Interviewer: How does a binder cover greasy side chains while satisfying the charges and exposed backbone beside them? That is the problem at this site on a Streptococcus PTS EIIA type-2 domain-containing protein.

The target: MSSDLIKKVFIGESFQEVKDVYRFLAEEIDASISQDLAKKLLVREQLANIQIDKQTVLPHLESSQLRQSQLLILRLAEPIKDWSETIKDIRLVICLALKTNEDRAVKEQIRGFMTKLAAAAYVEKLLTDSKANIEKML

The starting nanobody: ELQLVESGGGLVQAGGSLTVSCAASGRLIIIYTLGWSRQAPGKERELVAVIDMFGETIYADTVKGRFTISRDNAKNTLYLQMNSLKPEDTAMYYCAARTPRSSRFAYWGQGTQVTVSG

Predicted starting complex, target first:
């Protein structure tokens, strides 16, 4: 199994502010380059609105330094009320870290997930379902 | 809901170049396969270029080698660079989106006019 989409689910984490969320995600993606990854997440958020649903954001990055693409689902124990000037009450953070020039099989897994994200009902399940069920539906 | 707004159209001389842009809002374009279509007066809308979330592209034969589609997921924007323009490229250009596994583009912009003279 040379390459697979890495999937990680975190339920019940607490953070006071967005930069702590991004540090956590960056460490989980690759601790050896976490400062660069956290910076990329912060910079990319300033370029476009990352909100995809009432309580859900989709921060994403692409890097040639990644050994594998990763999908991280983070459900917060308490919402971050002021994520940004325009983004409020975020409870679900879906992070996509994309390896440059990714393998076809991994790309198809990402396509499948993104197609599901277009449905509001799927996002609602991510907000409410158990960790075990979420892991099965990724 | 995904909304798409084109800009950058205009009048250009044959042999010239022009870039049109599509700003997306409401949803992130990373979720979608994107495309440009065009419609000349009295003709059916035709798909010009498609780009998936990974940057893989397909072009209509009539524009291959002259047009380049690109996307910037971080800026939530789609582009079409048009080079070596011909009067036959005169059309309203539309930005479009679909989910990666759908067969049909479901989200459309209002269009931007490109007119090639000479």
């Amino acid at each position: 199994m040379s390459s697979d989409l890495i999937k990680k689910v975190f339920i019940g984490e607490s953070f006071q502010e967005v930069k702590d969320v991004y540090r956590f995600l960056a460490e989980e993606i690759d601790a050896s380059i976490s400062q660069d990854l956290a910076k990329k997440l912060l910079v990319r958020e300033q370029l476009a609105n990352i909100q995809i649903d009432k309580q859900t954001v989709l921060p994403h990055l692409e890097s040639s330094q990644l050994r594998q693409s990763q999908l991280l689902i983070l459900r917060l124990a308490e919402p971050i009320k002021d994520w940004s000037e325009t983004i409020k009450d975020i409870r679900l953070v879906i992070c996509l870290a994309l390896k440059t020039n990714e393998d076809r099989a991994v790309k198809e897994q990402i396509r499948g997930f993104m197609t599901k994200l277009a449905a509001a009902a799927y996002v609602e399940k991510l907000l409410t379902d158990s960790k075990a069920n979420i892991e099965k539906m990724l | 809901e995904l909304q798409l707004v084109e800009s950058g159209g205009g009048l250009v001389q044959a042999g010239g170049s022009l870039t049109v842009s599509c700003a997306a809002s409401g949803r992130l374009i990373i979720i979608y396969t994107l495309g440009w279509s065009r419609q000349a007066p009295g003709k059916e809308r035709e798909l010009v270029a498609v780009i998936d979330m990974f940057g893989e592209t397909i072009y209509a034969d009539t524009v291959k080698g002259r047009f380049t589609i690109s996307r910037d997921n971080a800026k939530n924007t789609l582009y079409l660079q048009m080079n070596s323009l011909k009067p036959e490229d005169t059309a309203m250009y539309y930005c479009a989106a679909r989910t990666p596994r759908s067969s049909r583009f479901a989200y459309w912009g209002q269009g931007t006019q490109v007119t090639v003279s000479g």

Designer: All structures and changes in binding here are computed, with no measurement to confirm them. Numbering is sequential along each chain, not by an antibody scheme. Every substitution is in the binder, and each round is compared with the parent, the best design so far.

Interviewer: Phe54, in CDR2, rests on target Lys107, Ile110 and Arg111; Pro100, in CDR3, on target Arg111 and Thr115. Is leucine in place of Phe54, with asparagine in place of Pro100, a gain or a loss?

Designer: A large predicted loss. No reliable pose emerges, so I can only infer that one or both rings help seat the binder.

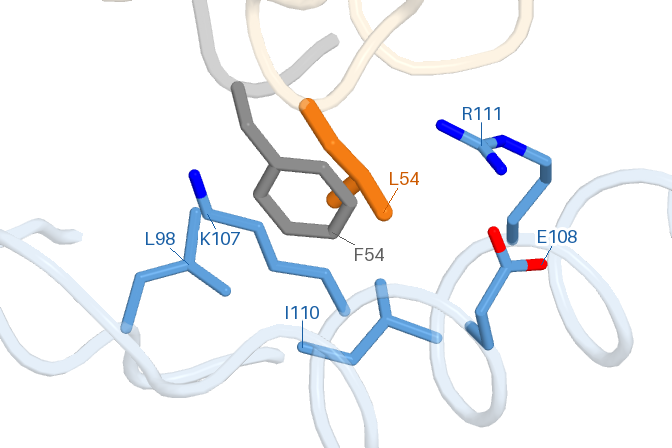
Leucine (orange) in place of Phe54 (gray), near target Lys107, Ile110 and Arg111 (blue). In every panel, a dashed line is a polar contact in that particular model; a bond that most other predictions lack is treated as absent in the text.

Interviewer: Gly26, in CDR1, grazes target Gln51. Arg101, in CDR3, forms a salt bridge with target Glu108 and touches Gly112. Imagine aspartate in place of Gly26 and serine in place of Arg101. How does affinity compare?

Designer: It is predicted to be lower. The binder's placement is too uncertain to say why.

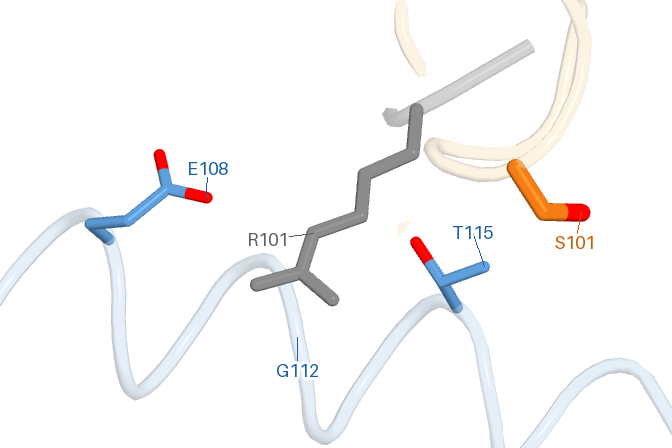
Serine in place of Arg101, overlaid on the parent's pose, near target Glu108, Gly112 and Thr115.

Interviewer: Glu56, in CDR2, pairs with target Lys107 and Arg111; Thr99, in CDR3, touches target Thr115. Does alanine in place of Glu56, with serine in place of Thr99, bind more tightly?

Designer: No, predicted binding is far weaker, with no dependable pose. Removing the negative partner of two positive side chains is a plausible cause.

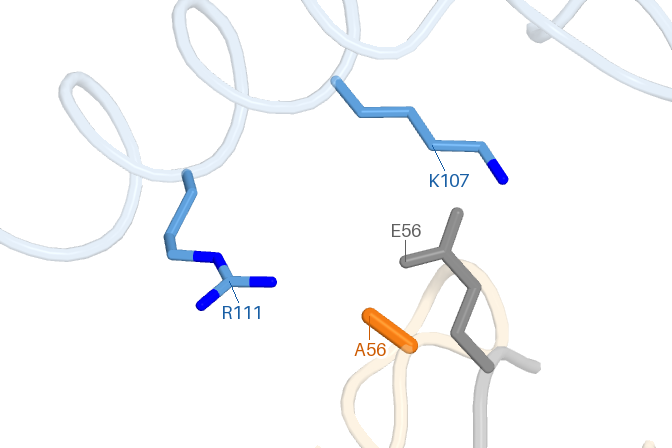
Alanine in place of Glu56, near target Lys107 and Arg111.

Interviewer: Ile31, in CDR1, lies against target Met114. Does affinity rise or fall with arginine in place of Ile31 and leucine in place of Arg101, the partner of target Glu108?

Designer: It is expected to fall. The geometry is unresolved, but a charge may sit poorly against methionine.

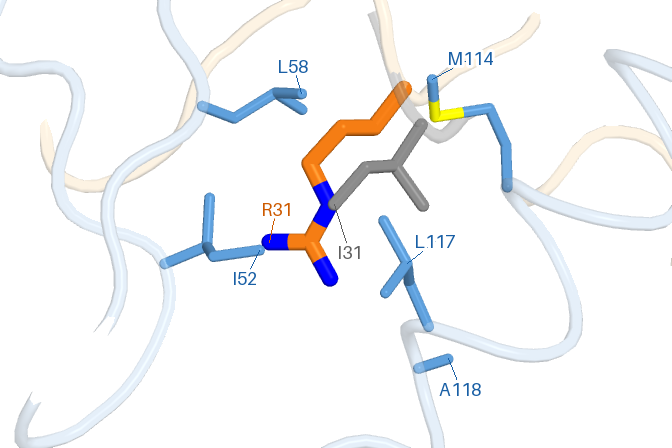
Arginine in place of Ile31, near target Ile52, Met114 and Leu117.

Interviewer: Phe54 and Arg101 both meet the target helix carrying Lys107 and Glu108. Asparagine in place of each: gain or loss?

Designer: A large computed loss, without a trustworthy pose. A small amide probably cannot reproduce the ring's packing, though both substitutions could contribute.

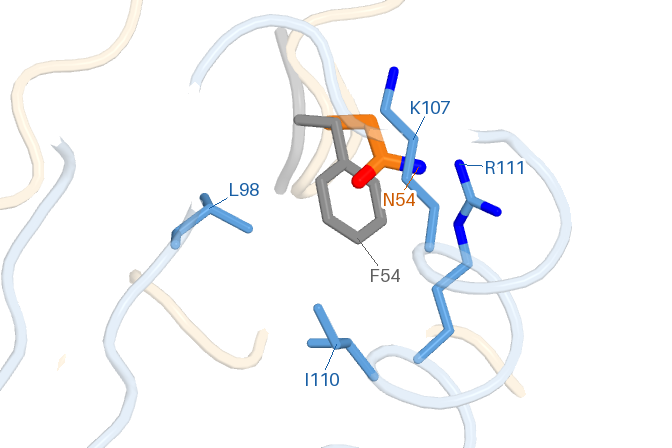
Asparagine in place of Phe54, overlaid on the parent's pose, near target Lys107, Ile110 and Arg111.

Interviewer: Picture lysine in place of Arg98 and alanine in place of Ser102, CDR3 positions with no lasting target contact. How does affinity compare?

Designer: It is predicted to be higher, and both enter the parent. Neither new residue engages the target, but binder Ile31 gains contact with target Leu117, and binder Pro100 with target Met114. The effect may be indirect, through loop shape.

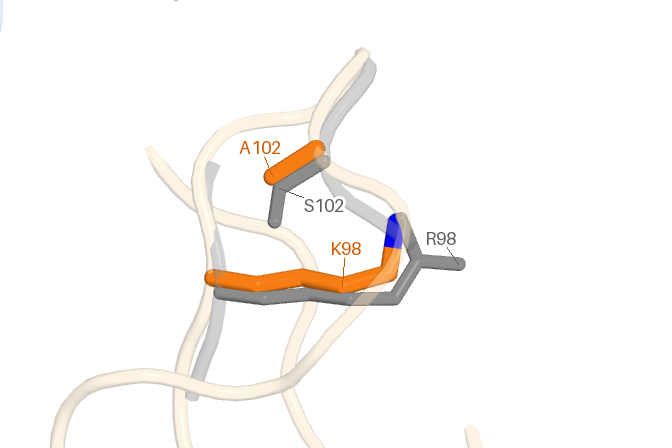
Lysine in place of Arg98 and alanine in place of Ser102.

Interviewer: Leu28, in CDR1, nestles among target Ile50, Ile52 and Leu58, while Thr99 meets target Thr115. Is binding tighter with asparagine in place of Leu28 and valine in place of Thr99?

Designer: No, modelled binding is weaker. Asn28 hydrogen-bonds to the backbone of target Asn49, and Val99 touches target Thr115 and Ala118, but binder Ile31 loses target Leu58. In this setting, the new bond may not repay the lost packing.

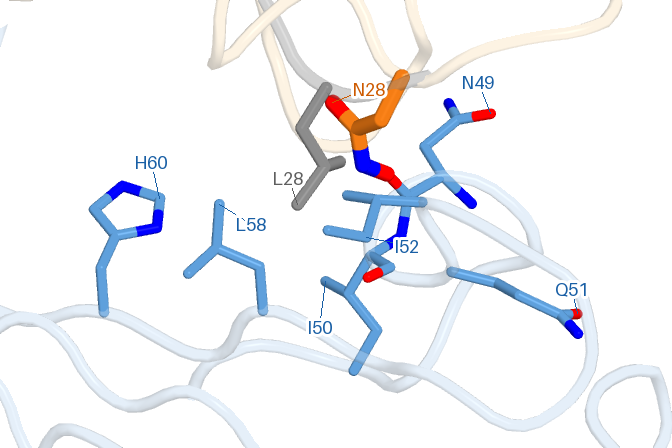
Asparagine in place of Leu28, near target Asn49, Ile50, Ile52 and Leu58.

Interviewer: Ile31 now touches target Leu58, Met114, Leu117 and Ala118; Glu56 and Arg101 hold their salt bridges. Does affinity rise or fall with methionine in place of Ile31, tryptophan in place of Glu56 and lysine in place of Arg101?

Designer: Predicted affinity falls sharply. Met31 keeps hydrophobic contacts, but Trp56 only brushes target Lys107, and Lys101 sits at target Thr115. Binder Arg27 also loses its bond to target Leu117's backbone. The missing Glu56 salt bridges are my main suspect.

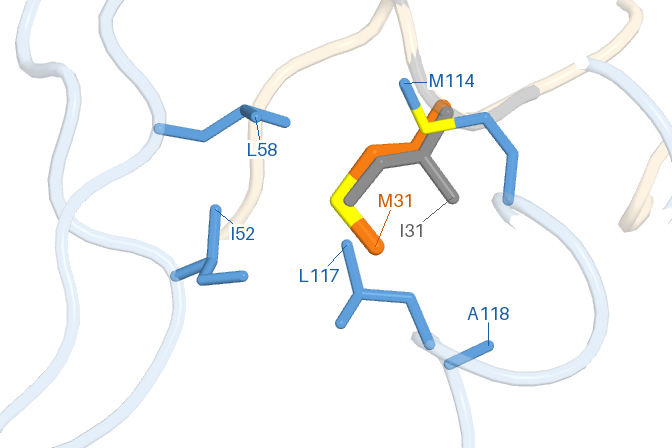
Methionine in place of Ile31, near target Ile52, Leu58, Met114 and Leu117.

Interviewer: Thr99 and Arg101 both contact target Thr115. Is glycine in place of each a gain or a loss?

Designer: A heavy predicted loss. Contact with that threonine almost vanishes, and the binder shifts, rearranging CDR1's contacts. The glycines probably remove packing and loosen CDR3.

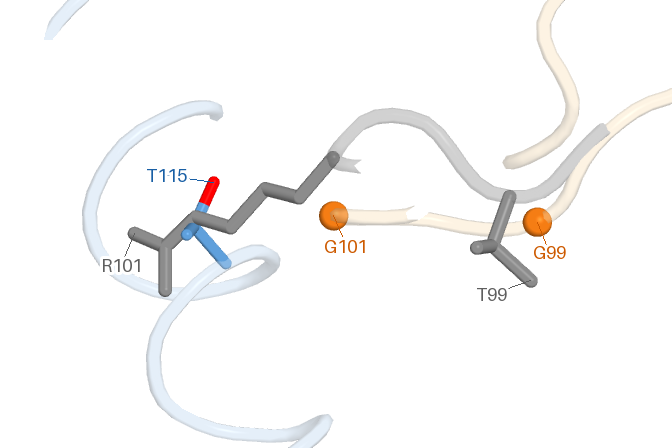
Glycine in place of Thr99 and Arg101, near target Thr115, with the parent overlaid on the new pose.

Interviewer: Leu28 and Ile31 share target Leu58; Arg101 reaches target Glu108, Gly112 and Thr115. Imagine asparagine in place of Leu28, leucine in place of Ile31 and threonine in place of Arg101. How does affinity compare?

Designer: It is predicted to be far higher, making this the parent. Asn28 bonds to the backbone of target Asn49 and Gln51, Leu31 lies against target Ile52 and Leu117, and Thr101 bonds to target Thr115 through both backbone and side chain. The Glu108 salt bridge thus looks dispensable. Leu31 may help Asn28 settle as it did not earlier, but no substitution is isolated.

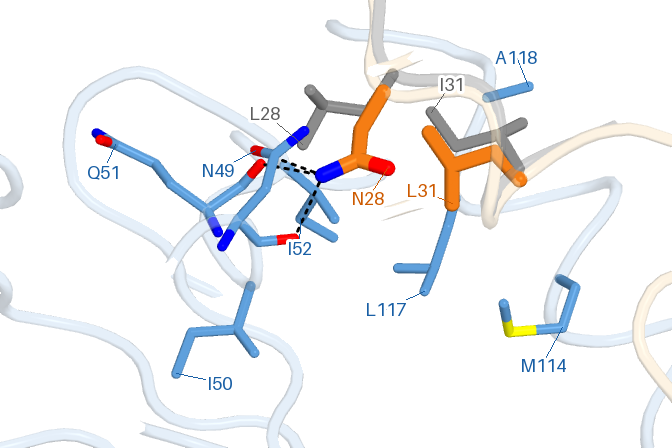
Asparagine in place of Leu28 and leucine in place of Ile31, near target Asn49, Gln51 and Leu117, with the previous parent overlaid on the new pose.

Interviewer: Leu31 touches target Ile52 and Leu117, and neighbouring Tyr32 touches target Ala118. Does isoleucine in place of Leu31, with lysine in place of Tyr32, tighten binding?

Designer: No, computed binding is much weaker. Ile31 meets target Met114, Lys32 finds no stable partner, and binder Arg27 lets go of target Ala118. These CDR1 residues seem to support one another.

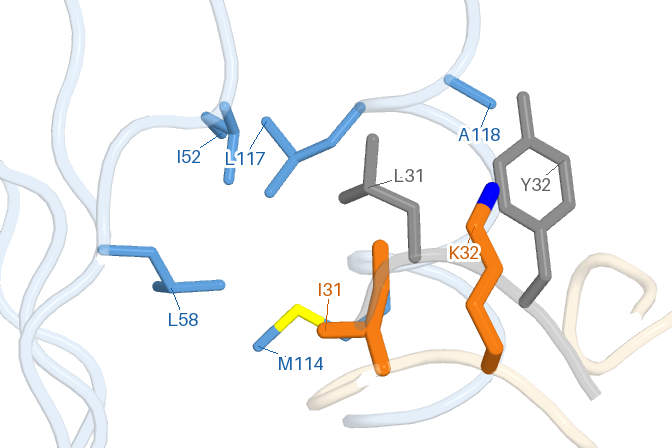
Isoleucine in place of Leu31 and lysine in place of Tyr32, near target Met114, Leu117 and Ala118.

Interviewer: Arg27 pairs with target Asp53 and bonds to the backbone of target Leu117 and Ala118. Ile30 touches target Leu58, and Phe54 now also reaches target Leu98. Does affinity rise or fall with threonine in place of Arg27, proline in place of Ile30 and tyrosine in place of Phe54?

Designer: It drops steeply in the prediction, with no convincing pose. Lost arginine bonds, a proline-constrained loop or the added hydroxyl could each contribute.

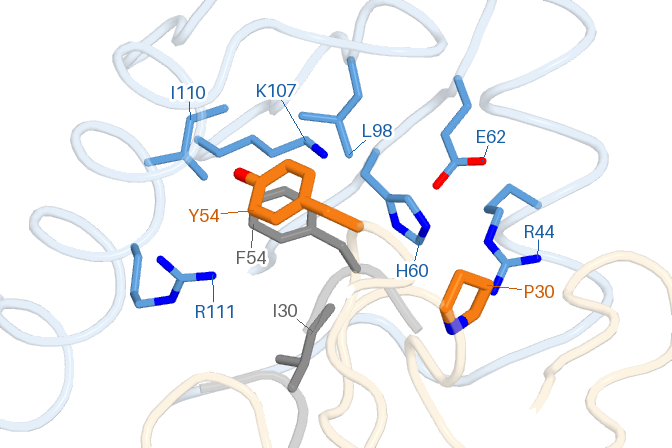
Tyrosine in place of Phe54 and proline in place of Ile30, near target His60, Leu98 and Ile110.

Interviewer: Arg27 has those same partners, and Pro100 rests on target Arg111, Met114 and Thr115. Tyrosine in place of Arg27 with leucine in place of Pro100: gain or loss?

Designer: A large modelled loss. Leu100 still meets the helix, but Tyr27 holds nothing steadily, and binder Asn28 and Ile30 shed contacts. Arginine may anchor that loop.

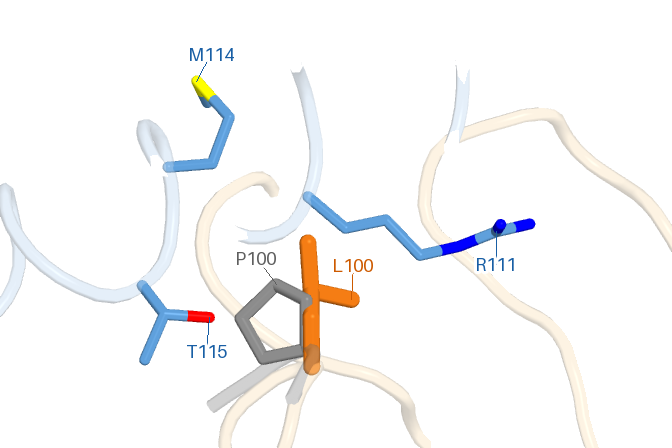
Leucine in place of Pro100, near target Arg111, Met114 and Thr115.

Interviewer: Asn28 bonds to the target's backbone; Arg104, in CDR3, has no regular target partner. How does affinity compare with isoleucine in place of Asn28 and glycine in place of Arg104?

Designer: It is expected to be far lower. Ile28 touches target Asn49, Ile50, Ile52 and Leu58, but its side chain cannot hydrogen-bond, and binder Ile30 loses target Leu58. The missing bonds may matter, as may a floppier CDR3.

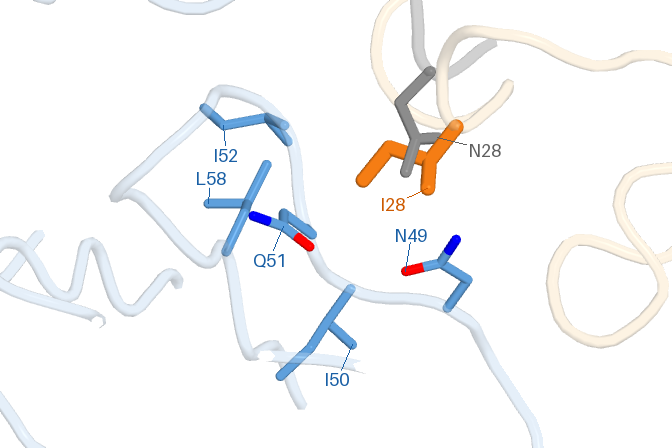
Isoleucine in place of Asn28, near target Asn49, Gln51 and Ile52.

Interviewer: Thr99 touches target Thr115, while Ser103 makes no persistent contact. Is binding tighter with valine in place of Thr99 and threonine in place of Ser103?

Designer: No, predicted binding is essentially unchanged, so the parent stays. Val99 keeps the same contact and Thr103 adds none, suggesting position 99 needs no hydroxyl.

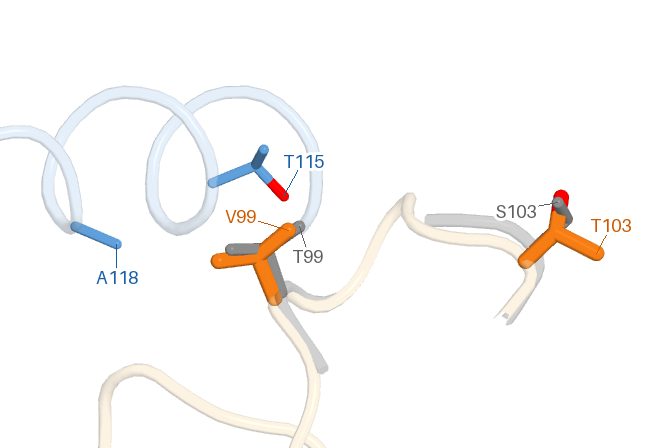
Valine in place of Thr99 and threonine in place of Ser103, with target Thr115 and Ala118.

Interviewer: Phe54 and Glu56 both engage target Lys107 and Arg111. Does affinity rise or fall with tyrosine in place of Phe54 and glutamine in place of Glu56?

Designer: Computed affinity falls a long way. Tyr54 bonds to target Lys107's backbone but leaves Ile110, and Gln56 merely skims the positive pair. Glutamine has glutamate's shape, so charge probably matters, though tyrosine may share the blame.

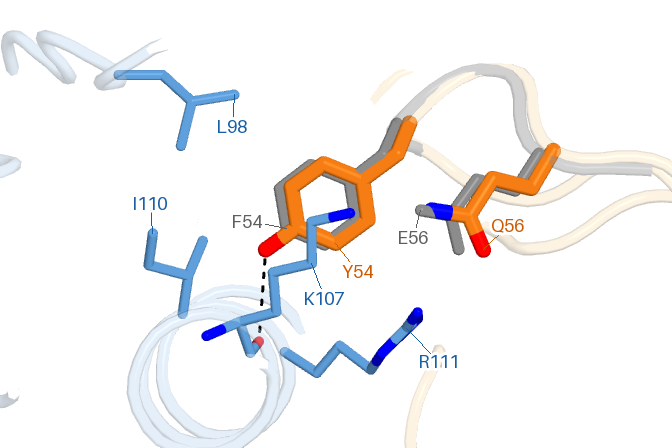
Tyrosine in place of Phe54 and glutamine in place of Glu56, near target Lys107, Ile110 and Arg111.

Interviewer: Phe54 and Pro100 together cover target Leu98 and the helix face from Lys107 to Thr115. Is leucine in place of Phe54, with aspartate in place of Pro100, a gain or a loss?

Designer: A large predicted loss. Leu54 misses target Leu98 and Ile110, Asp100 keeps only target Arg111, and binder Thr101 loses its backbone bond to target Thr115. Reduced hydrophobic coverage is the likely cost.

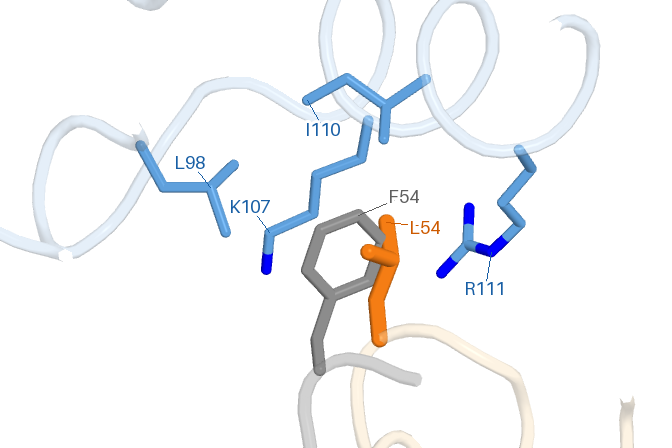
Leucine in place of Phe54, near target Leu98, Lys107, Ile110 and Arg111.

Interviewer: The binder's Met53, in CDR2, leans on target Ile110 and Met114, and Thr99 on target Thr115. Imagine isoleucine in place of Met53 and valine in place of Thr99. How does affinity compare?

Designer: It is predicted to be higher, and both are kept. Ile53 meets target Arg111 and Met114, Val99 stays on target Thr115, and binder Leu31 gains target Met114. The stiffer, branched isoleucine may fit better, since valine brought no gain in earlier pairings, but neither appears alone.

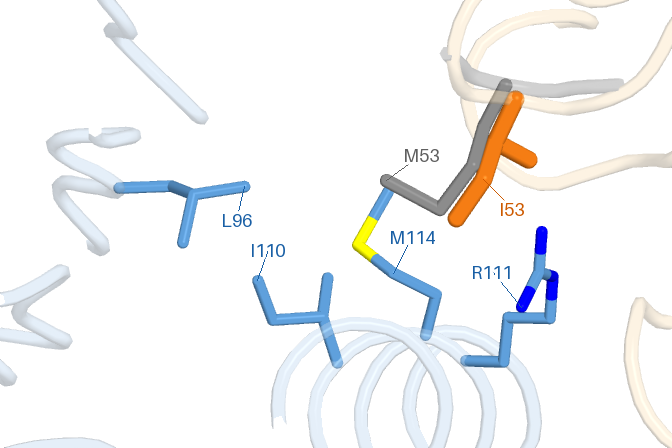
Isoleucine in place of Met53, near target Ile110, Arg111 and Met114.

Interviewer: Which design comes out best?

Designer: That one, predicted to bind far better than the start. It carries Asn28, Leu31, Ile53, Lys98, Val99, Thr101 and Ala102.

Its sequence: ELQLVESGGGLVQAGGSLTVSCAASGRNIILYTLGWSRQAPGKERELVAVIDIFGETIYADTVKGRFTISRDNAKNTLYLQMNSLKPEDTAMYYCAAKVPTASRFAYWGQGTQVTVSG

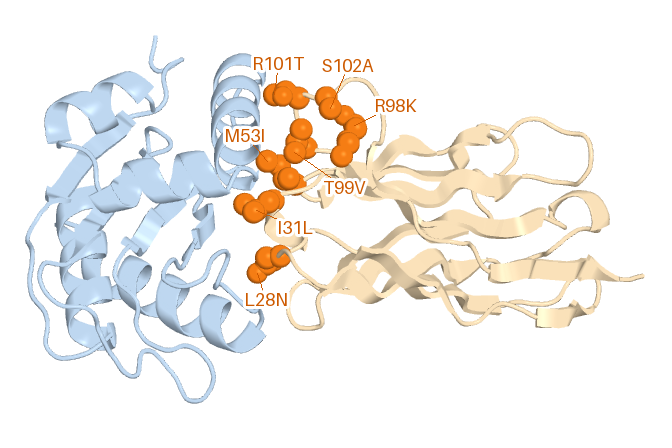
The final complex, with the target pale blue, the binder pale orange and the substituted side chains as orange spheres.

Interviewer: So what does this target want from a binder?

Designer: In CDR2, the predictions favor acids beside hydrophobic residues: Asp52 pairing with target Arg111, Glu56 with target Lys107 and Arg111, and Ile53 and the Phe54 ring against that helix. In CDR3, they favor compact side chains around target Thr115: valine or threonine at 99, proline at 100 and a hydrogen-bonding threonine at 101.

In CDR1, they favor Arg27 for target Asp53 and the backbone at Leu117 and Ala118, and Asn28, in company with Leu31 and Thr101, for the target backbone at Asn49 and Gln51. Binder Ile30, Leu31 and Tyr32 cover the adjoining greasy surface.

Because substitutions come in groups, individual preferences remain inferences. Still, the predictions argue against neutralizing Glu56, replacing Arg27, Phe54 or Pro100, placing charges at 31 or 32, or introducing glycines into CDR3.